Student: What are the sequences?

Tutor: The target, an ester cyclase from the Terrabacteria group: MAEKENKIIARRFNEEVWDKGDEAALEELFAEDVVDHGAIPGQPSGREGHKYQLTLFRNAFPDLHVTTEDIFSEGDKVVSRWTARGTHQGELMGIAPTGNGVTIKGIDVLRIVEGRIVERWAQSNDLEMMQQLGVVPSPE

The starting minibinder, 74 residues long: MLKLKSQMVFSNGVILVTFETGDILFIFLTEDGEMQGYFNKEKVAEIPVDEDMSAEEKKELAEELAEEIIESLQ

Predicted complex (target, then binder):
């Protein structure tokens, strides 16, 4: 069933591509011309753009570990809720390494056609990340 | 005089500016509908944001705020 296959793709996206940095899995899972609404500034279009994003974050957090918390599928879309953890050991978007540990939580929505990710939406708690990096104060 | 190293403008109205000195300006929207700017952990700006603003309008407002803060730091 396509929805079961789509959930497998979403899990591989989190756990092979992002958790392991598996670029071969990225090439397999993404359409070349994927539309990434979660693109960061300066990110190239398409699959190469997501590779740029992956490289940036894994360079900043070499020990990045991503856990899939929930996956839901309906039609050609799959939603995953995830948690990422890492230690800030490399430059992140101009921020020098802080050595701080971070926990980042988010949600991805993937549209999948013929077994390939063709469109992505993403939301994460960027303020919490910046607080953990020490860029802004944490609440007391 | 602070020299800009990078400026990253996100679609959700978040802006991250880094300077060659290692200084950081971070602009974001709070859940309470305020746009806040922090320079090196110190709040340097806070303005109200209308809930009816589009994502694009919020992005433009954040860019304007960043420019004002950067100019004031010179």
């Amino acid at each position: 069933m396509a929805e079961k296959e789509n959930k497998i793709i979403a899990r591989r996206f989190n756990e092979e591509v992002w958790d392991k940095g598996d670029e071969a899995a990225l090439e397999e899972l993404f359409a070349e011309d994927v539309v990434d609404h979660g693109a960061i500034p300066g990110q190239p279009s398409g699959r190469e753009g997501h590779k740029y994003q992956l490289t940036l974050f894994r360079n900043a957090f070499p020990d990045l570990h991503v856990t899939t918390e929930d996956i839901f599928s309906e039609g050609d879309k799959v939603v995953s809720r995830w948690t990422a953890r890492g230690t800030h050991q490399g430059e992140l978007m101009g921020i020098a390494p802080t050595g701080n540990g971070v926990t980042i939580k988010g949600i991805d929505v993937l549209r999948i056609v013929e077994g390939r990710i063709v469109e992505r939406w993403a939301q994460s708690n960027d303020l919490e990340m910046m607080q953990q990096l020490g860029v802004v104060p944490s609440p007391e | 005089m602070l020299k800009l190293k990078s400026q990253m403008v996100f679609s959700n109205g978040v802006i991250l500016v880094t300077f060659e000195t290692g200084d950081i300006l971070f602009i974001f929207l709070t859940e309470d509908g305020e746009m806040q700017g922090y320079f090196n952990k110190e709040k340097v700006a806070e303005i109200p944001v209308d809930e009816d603003m589009s994502a694009e309008e919020k992005k433009e407002l954040a860019e304007e705020l960043a420019e004002e803060i950067i100019e004031s730091l010179q």

Student: Where do they meet?

Tutor: The binder's strands cover a largely nonpolar site. The target supplies loop residues Pro41, Glu91, Met93 to Ile95 and Val135 to Pro137, helical Asp126, Leu127 and Met130, and strand residue Gln123. All structures and binding effects here are computed estimates that only experiments could confirm.

Student: What does the first round do, with binder mutations Phe10→Met/Phe26→Leu/Lys41→Met?

Tutor: Phe10 rests on target Ile40, Pro41 and Met93, Phe26 on target Met130, Val135 and Val136, and Lys41 on target Gly134 and Pro137. Computed binding goes down, with no reliable pose. Losing both rings may leave nonpolar surface uncovered.

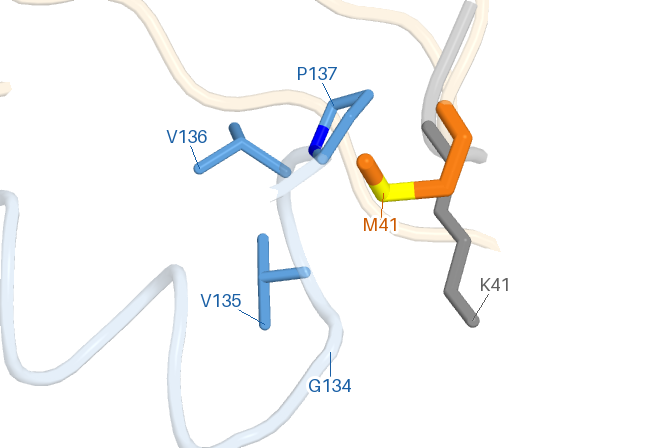
Lys41→Met, overlaid on the earlier pose near target Gly134 to Pro137, with the old side chain gray, the new orange and the target blue. Throughout, dashed lines are the polar contacts of just the one model drawn; the text goes by what most predictions agree on, which may be fewer bonds.

Student: And Val9→Ile/Leu16→Met/Phe26→Tyr?

Tutor: Val9 grazes target Pro41, Leu16 lies against target Met93 and Ile95, and Phe26 covers its nonpolar patch. Predicted affinity decreases sharply, and the placement is uncertain. Burying tyrosine's hydroxyl could be costly, though the mutations cannot be separated.

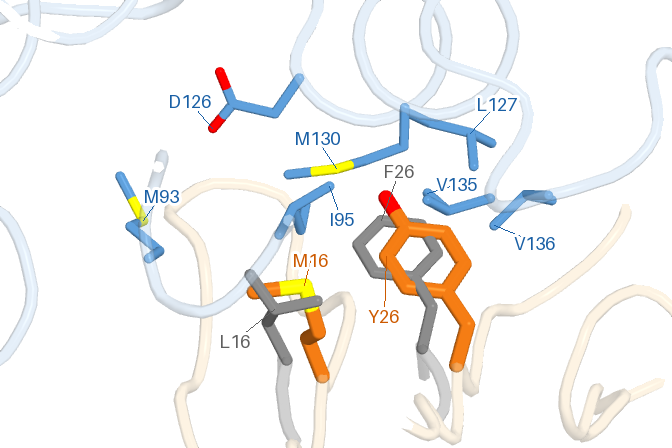
Phe26→Tyr and Leu16→Met near target Met93, Ile95, Met130 and Val135.

Student: What about Thr18→Gln alone?

Tutor: Thr18, on the second strand, sits against target Gly94. This mutation is expected to reduce affinity greatly, and no dependable pose emerges. Glycine lets a neighbour approach the backbone closely, perhaps leaving too little room for glutamine.

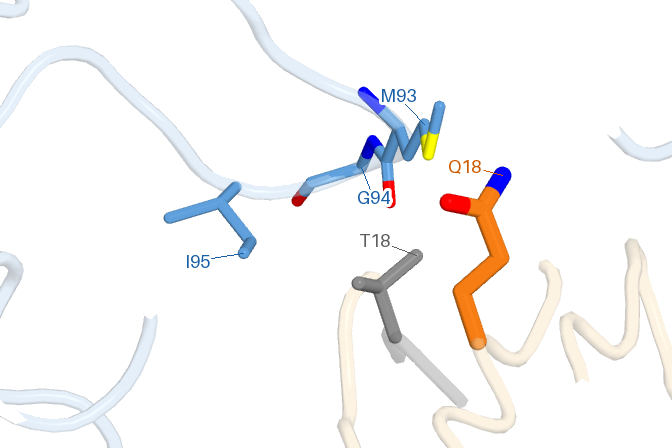
Thr18→Gln beside target Met93, Gly94 and Ile95.

Student: How does Phe10→Lys/Lys41→Gly fare?

Tutor: Phe10 covers target Ile40, Pro41 and Met93, while Lys41 reaches from a loop to target Gly134 and Pro137. The variant scores below the running best, without a convincing pose. Possibly nothing replaces the ring's packing.

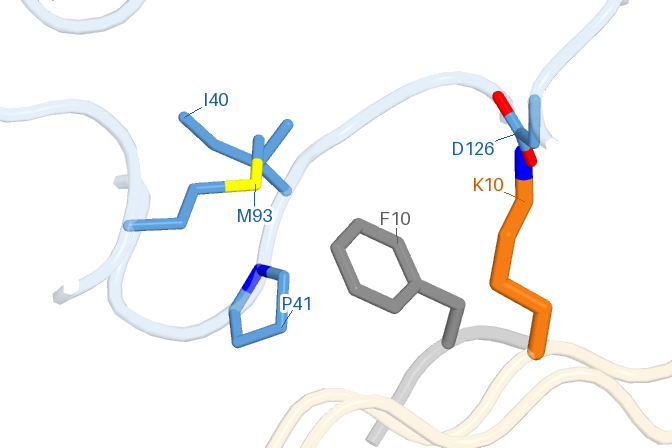
Phe10→Lys near target Ile40, Pro41, Met93 and Asp126.

Student: What happens with Phe26→Trp/Lys41→Glu?

Tutor: Both residues meet the target's 130–137 stretch. Computed binding goes down steeply, and the pose is unresolved. Tryptophan may be too bulky, but the charge reversal could also contribute.

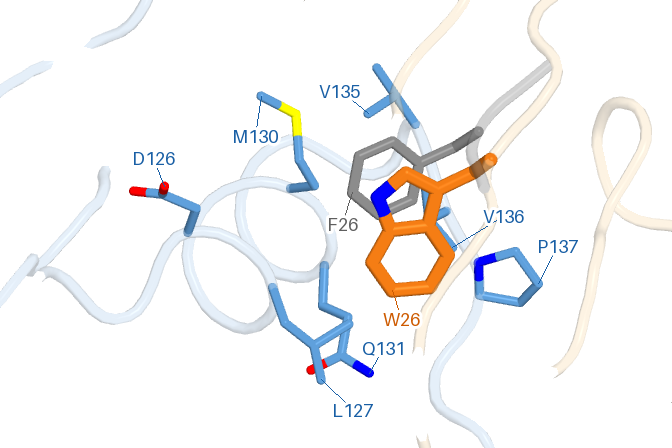
Phe26→Trp among target Leu127, Met130, Val135 and Val136.

Student: And Met8→Tyr/Phe26→Val/Phe28→Leu?

Tutor: Met8 touches target Pro41 and Met93, and Phe28 sits beside Phe26, against target Leu127. Predicted affinity is about unchanged, so the start remains the running best. Tyr8 keeps the same partners, Val26 loses target Val135, and Leu28 adds target Val136. Binder Phe10 and Val14 gain target Met130, and Lys41 gains target Val135, while Phe10 loses target Ile40 and Leu16 loses target Met93. Repacking seems to balance the losses.

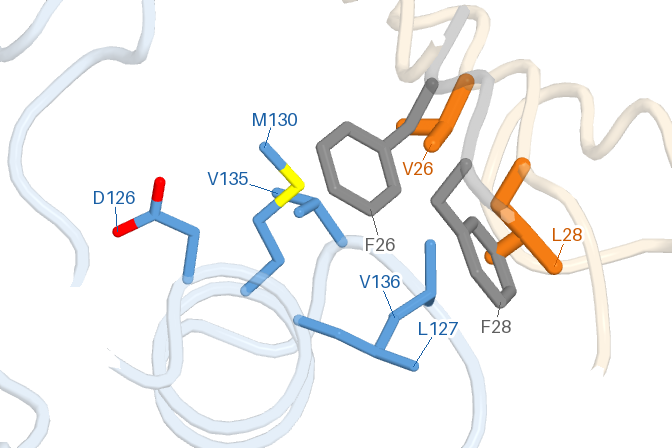
Phe26→Val and Phe28→Leu facing target Leu127, Met130, Val135 and Val136.

Student: What comes of Asn12→Gln/Phe26→Gly/Lys41→Ser?

Tutor: Asn12, in a loop, only brushes target Asp126, while Phe26 and Lys41 meet the target's 130–137 stretch. This scores far below the running best and has no trustworthy pose. Glycine probably leaves a cavity and may loosen the strand.

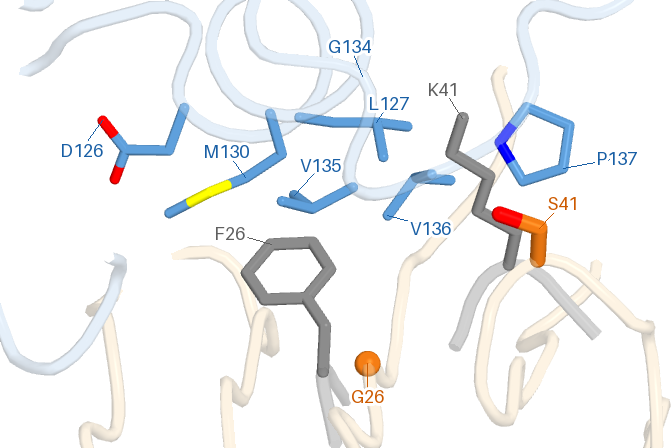
Lys41→Ser and Phe26→Gly near target Met130 and Gly134 to Pro137.

Student: How about Phe10→Tyr/Ile24→Thr/Tyr38→Arg?

Tutor: Phe10 lies by target Pro41, Ile24 meets target Ile95 and Val135, and Tyr38 covers target Val136 and Pro137. Predicted affinity decreases substantially, leaving the pose in doubt. Each mutation adds polarity against nonpolar surface, a plausible shared cause.

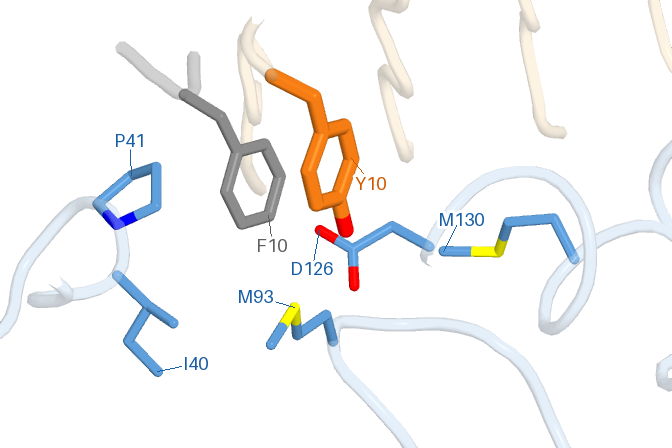
Phe10→Tyr near target Ile40, Pro41, Met93 and Met130.

Student: And Lys5→Gly/Leu16→Phe/Lys41→Glu?

Tutor: Lys5 forms a salt bridge with target Glu91, Leu16 contacts target Met93 and Ile95, and Lys41 meets target Gly134 and Pro137. Computed binding goes down a long way, with no settled pose. Glycine cannot keep the bridge, and phenylalanine might crowd its neighbours.

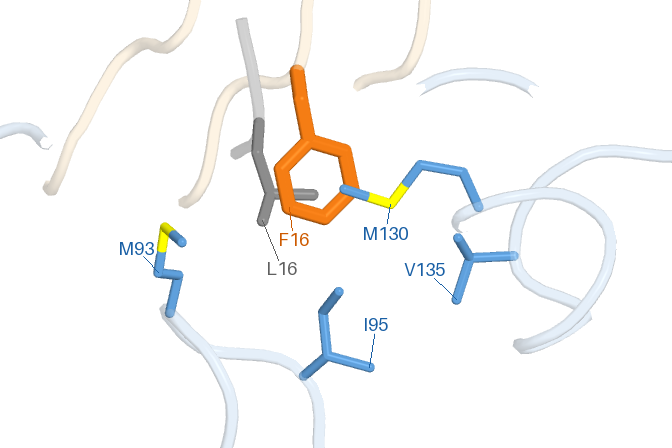
Leu16→Phe among target Met93, Ile95, Met130 and Val135.

Student: What does Ser6→Phe/Phe10→Lys do?

Tutor: Ser6 has only glancing contact with target Met93 and Gly94, while Phe10 covers target Ile40, Pro41 and Met93. Predicted affinity increases, making this the running best. Phe6 now lies on target Pro41 and Met93, and Lys10 forms a salt bridge with target Asp126. Binder Thr18 gains a hydrogen bond to the backbone of target Met93, Lys5 reaches target Gly94, and Phe26 adds target Leu127. Lys10 also appeared in round four, so context seems to matter: Phe6 may take over the old ring's packing, freeing position 10 to pair with an acid.

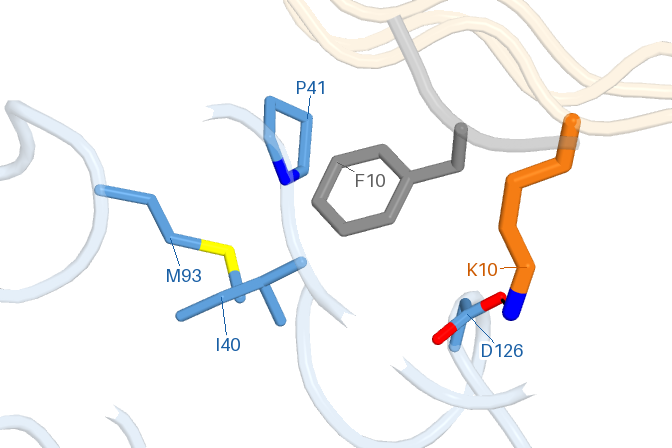
Phe10→Lys with target Ile40, Pro41, Met93 and Asp126.

Student: Building on that, what about Gln7→Arg/Ile15→Thr/Lys41→Gly?

Tutor: Gln7 skims target Pro41, Ile15 has no lasting target contact, and Lys41 now only grazes target Gly134 and Val135. The variant scores above the running best, and all three mutations carry forward. Arg7 and Gly41 remain marginal and Thr15 still has no steady partner, so the contacts do not explain the gain.

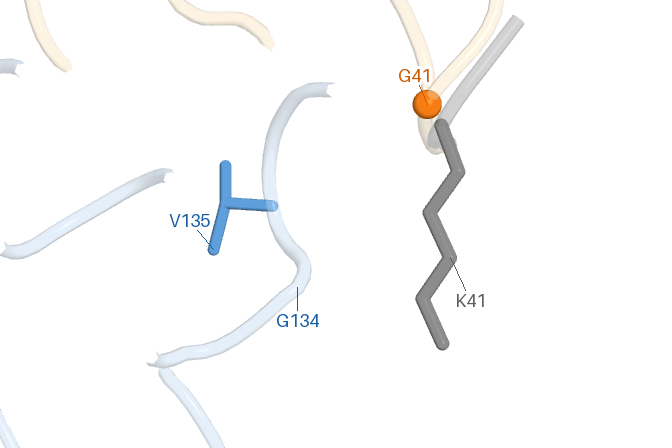
Lys41→Gly beside target Gly134 and Val135.

Student: And Val14→Glu/Phe26→Leu?

Tutor: Val14 lightly touches target Asp126, and Phe26 spans target Leu127, Met130, Val135 and Val136. The pair is expected to reduce affinity severely, and no firm pose is found. Glutamate may repel the aspartate, while leucine offers less surface.

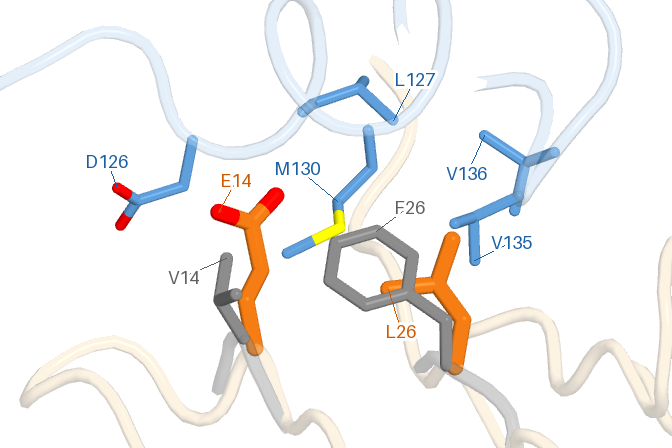
Phe26→Leu and Val14→Glu, overlaid on the earlier pose near target Asp126, Leu127, Met130 and Val136.

Student: What about Val14→Met alone?

Tutor: Val14, on the second strand, hardly reaches target Asp126. Computed binding goes up, and this becomes the running best. Met14 settles against target Asp126 and Leu127, suggesting that a longer, uncharged chain closes a gap to the helix.

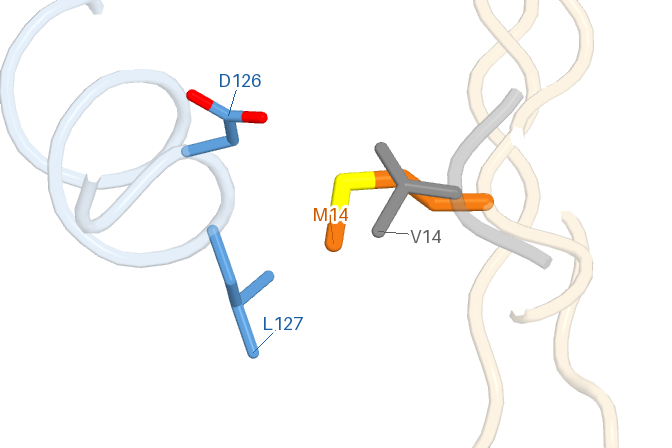
Val14→Met beside target Asp126 and Leu127.

Student: How does Lys10→Ala/Ile24→Tyr/Tyr38→Glu do?

Tutor: Lys10 pairs with target Asp126, Ile24 contacts target Ile95 and Val135, and Tyr38 covers target Val136 and Pro137. It scores far below the running best, with an unreliable pose. The lost bridge, added bulk at 24 and charge against nonpolar surface could each contribute.

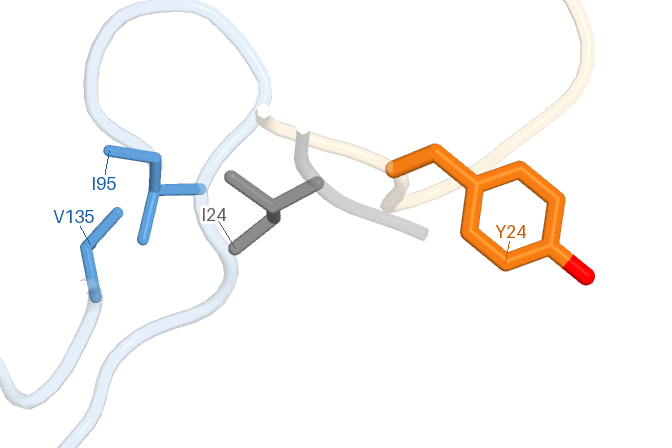
Ile24→Tyr, overlaid on the earlier pose by target Ile95 and Val135.

Student: And Met8→Tyr by itself?

Tutor: Met8 nestles against target Pro41 and Met93. Predicted affinity decreases. Tyr8 keeps those partners, so contacts alone do not explain it. A rigid ring may fit less well, a cost that other mutations or the different background could have masked in round six.

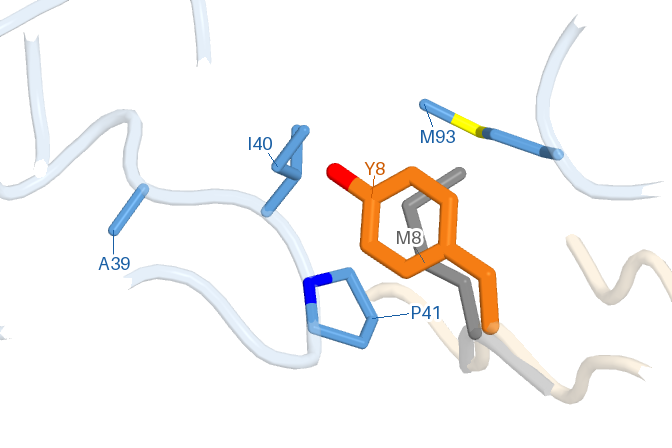
Met8→Tyr near target Ala39, Ile40, Pro41 and Met93.

Student: What happens with Lys10→Leu/Phe26→Leu/Phe28→Asp?

Tutor: Lys10 bridges to target Asp126, Phe26 spans its nonpolar patch, and Phe28 touches target Leu127 and Val136. Computed binding goes down heavily, and the binder shifts. Leu10 meets target Met130, Leu26 keeps only target Val136, and Asp28 has no stable partner. Binder Ser11 gains hydrogen bonds to target Asp126 and Asn12 meets target Leu127, but Met14 loses both those partners and Met8 loses target Pro41. The new contacts apparently cannot replace the lost packing and salt bridge.

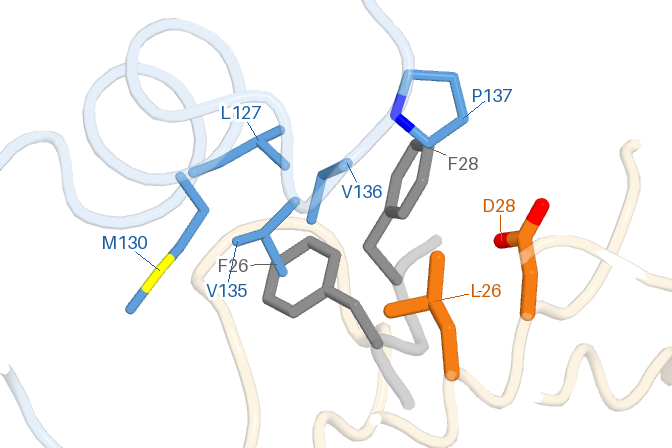
Phe26→Leu and Phe28→Asp near target Leu127, Met130, Val135 and Val136.

Student: Which design comes out best overall?

Tutor: The one from round thirteen, carrying Ser6→Phe/Gln7→Arg/Phe10→Lys/Val14→Met/Ile15→Thr/Lys41→Gly. It scores far above the start, with a confidently predicted interface.

Its sequence: MLKLKFRMVKSNGMTLVTFETGDILFIFLTEDGEMQGYFNGEKVAEIPVDEDMSAEEKKELAEELAEEIIESLQ

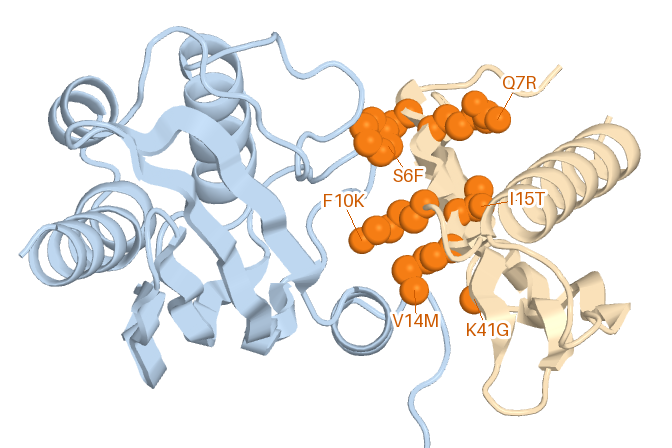
The final complex, with the target pale blue, the binder pale orange and the mutated side chains as orange spheres.

Student: So what does this target want from a binder?

Tutor: The predictions favor broad nonpolar packing flanked by salt bridges. Binder Phe6, Met8 and Leu16 cover the target's Pro41, Met93 and Ile95 region, with compact Thr18 against the loop backbone. Binder Ile24, Phe26, Phe28 and Tyr38 cover target Ile95, Leu127, Met130 and Val135 to Pro137, while long, uncharged Met14 reaches the helix. Binder Lys5 pairs with target Glu91, and Lys10 with target Asp126, the latter favored in company with Phe6.

Single mutations argue against glutamine at binder position 18 and tyrosine at 8. Combined mutations suggest, less firmly, avoiding acids at 14, 28 and 38, removal of either bridging lysine, and polar or bulkier residues at 24. At 26 the predictions favor keeping phenylalanine: only valine, with accompanying mutations, holds level.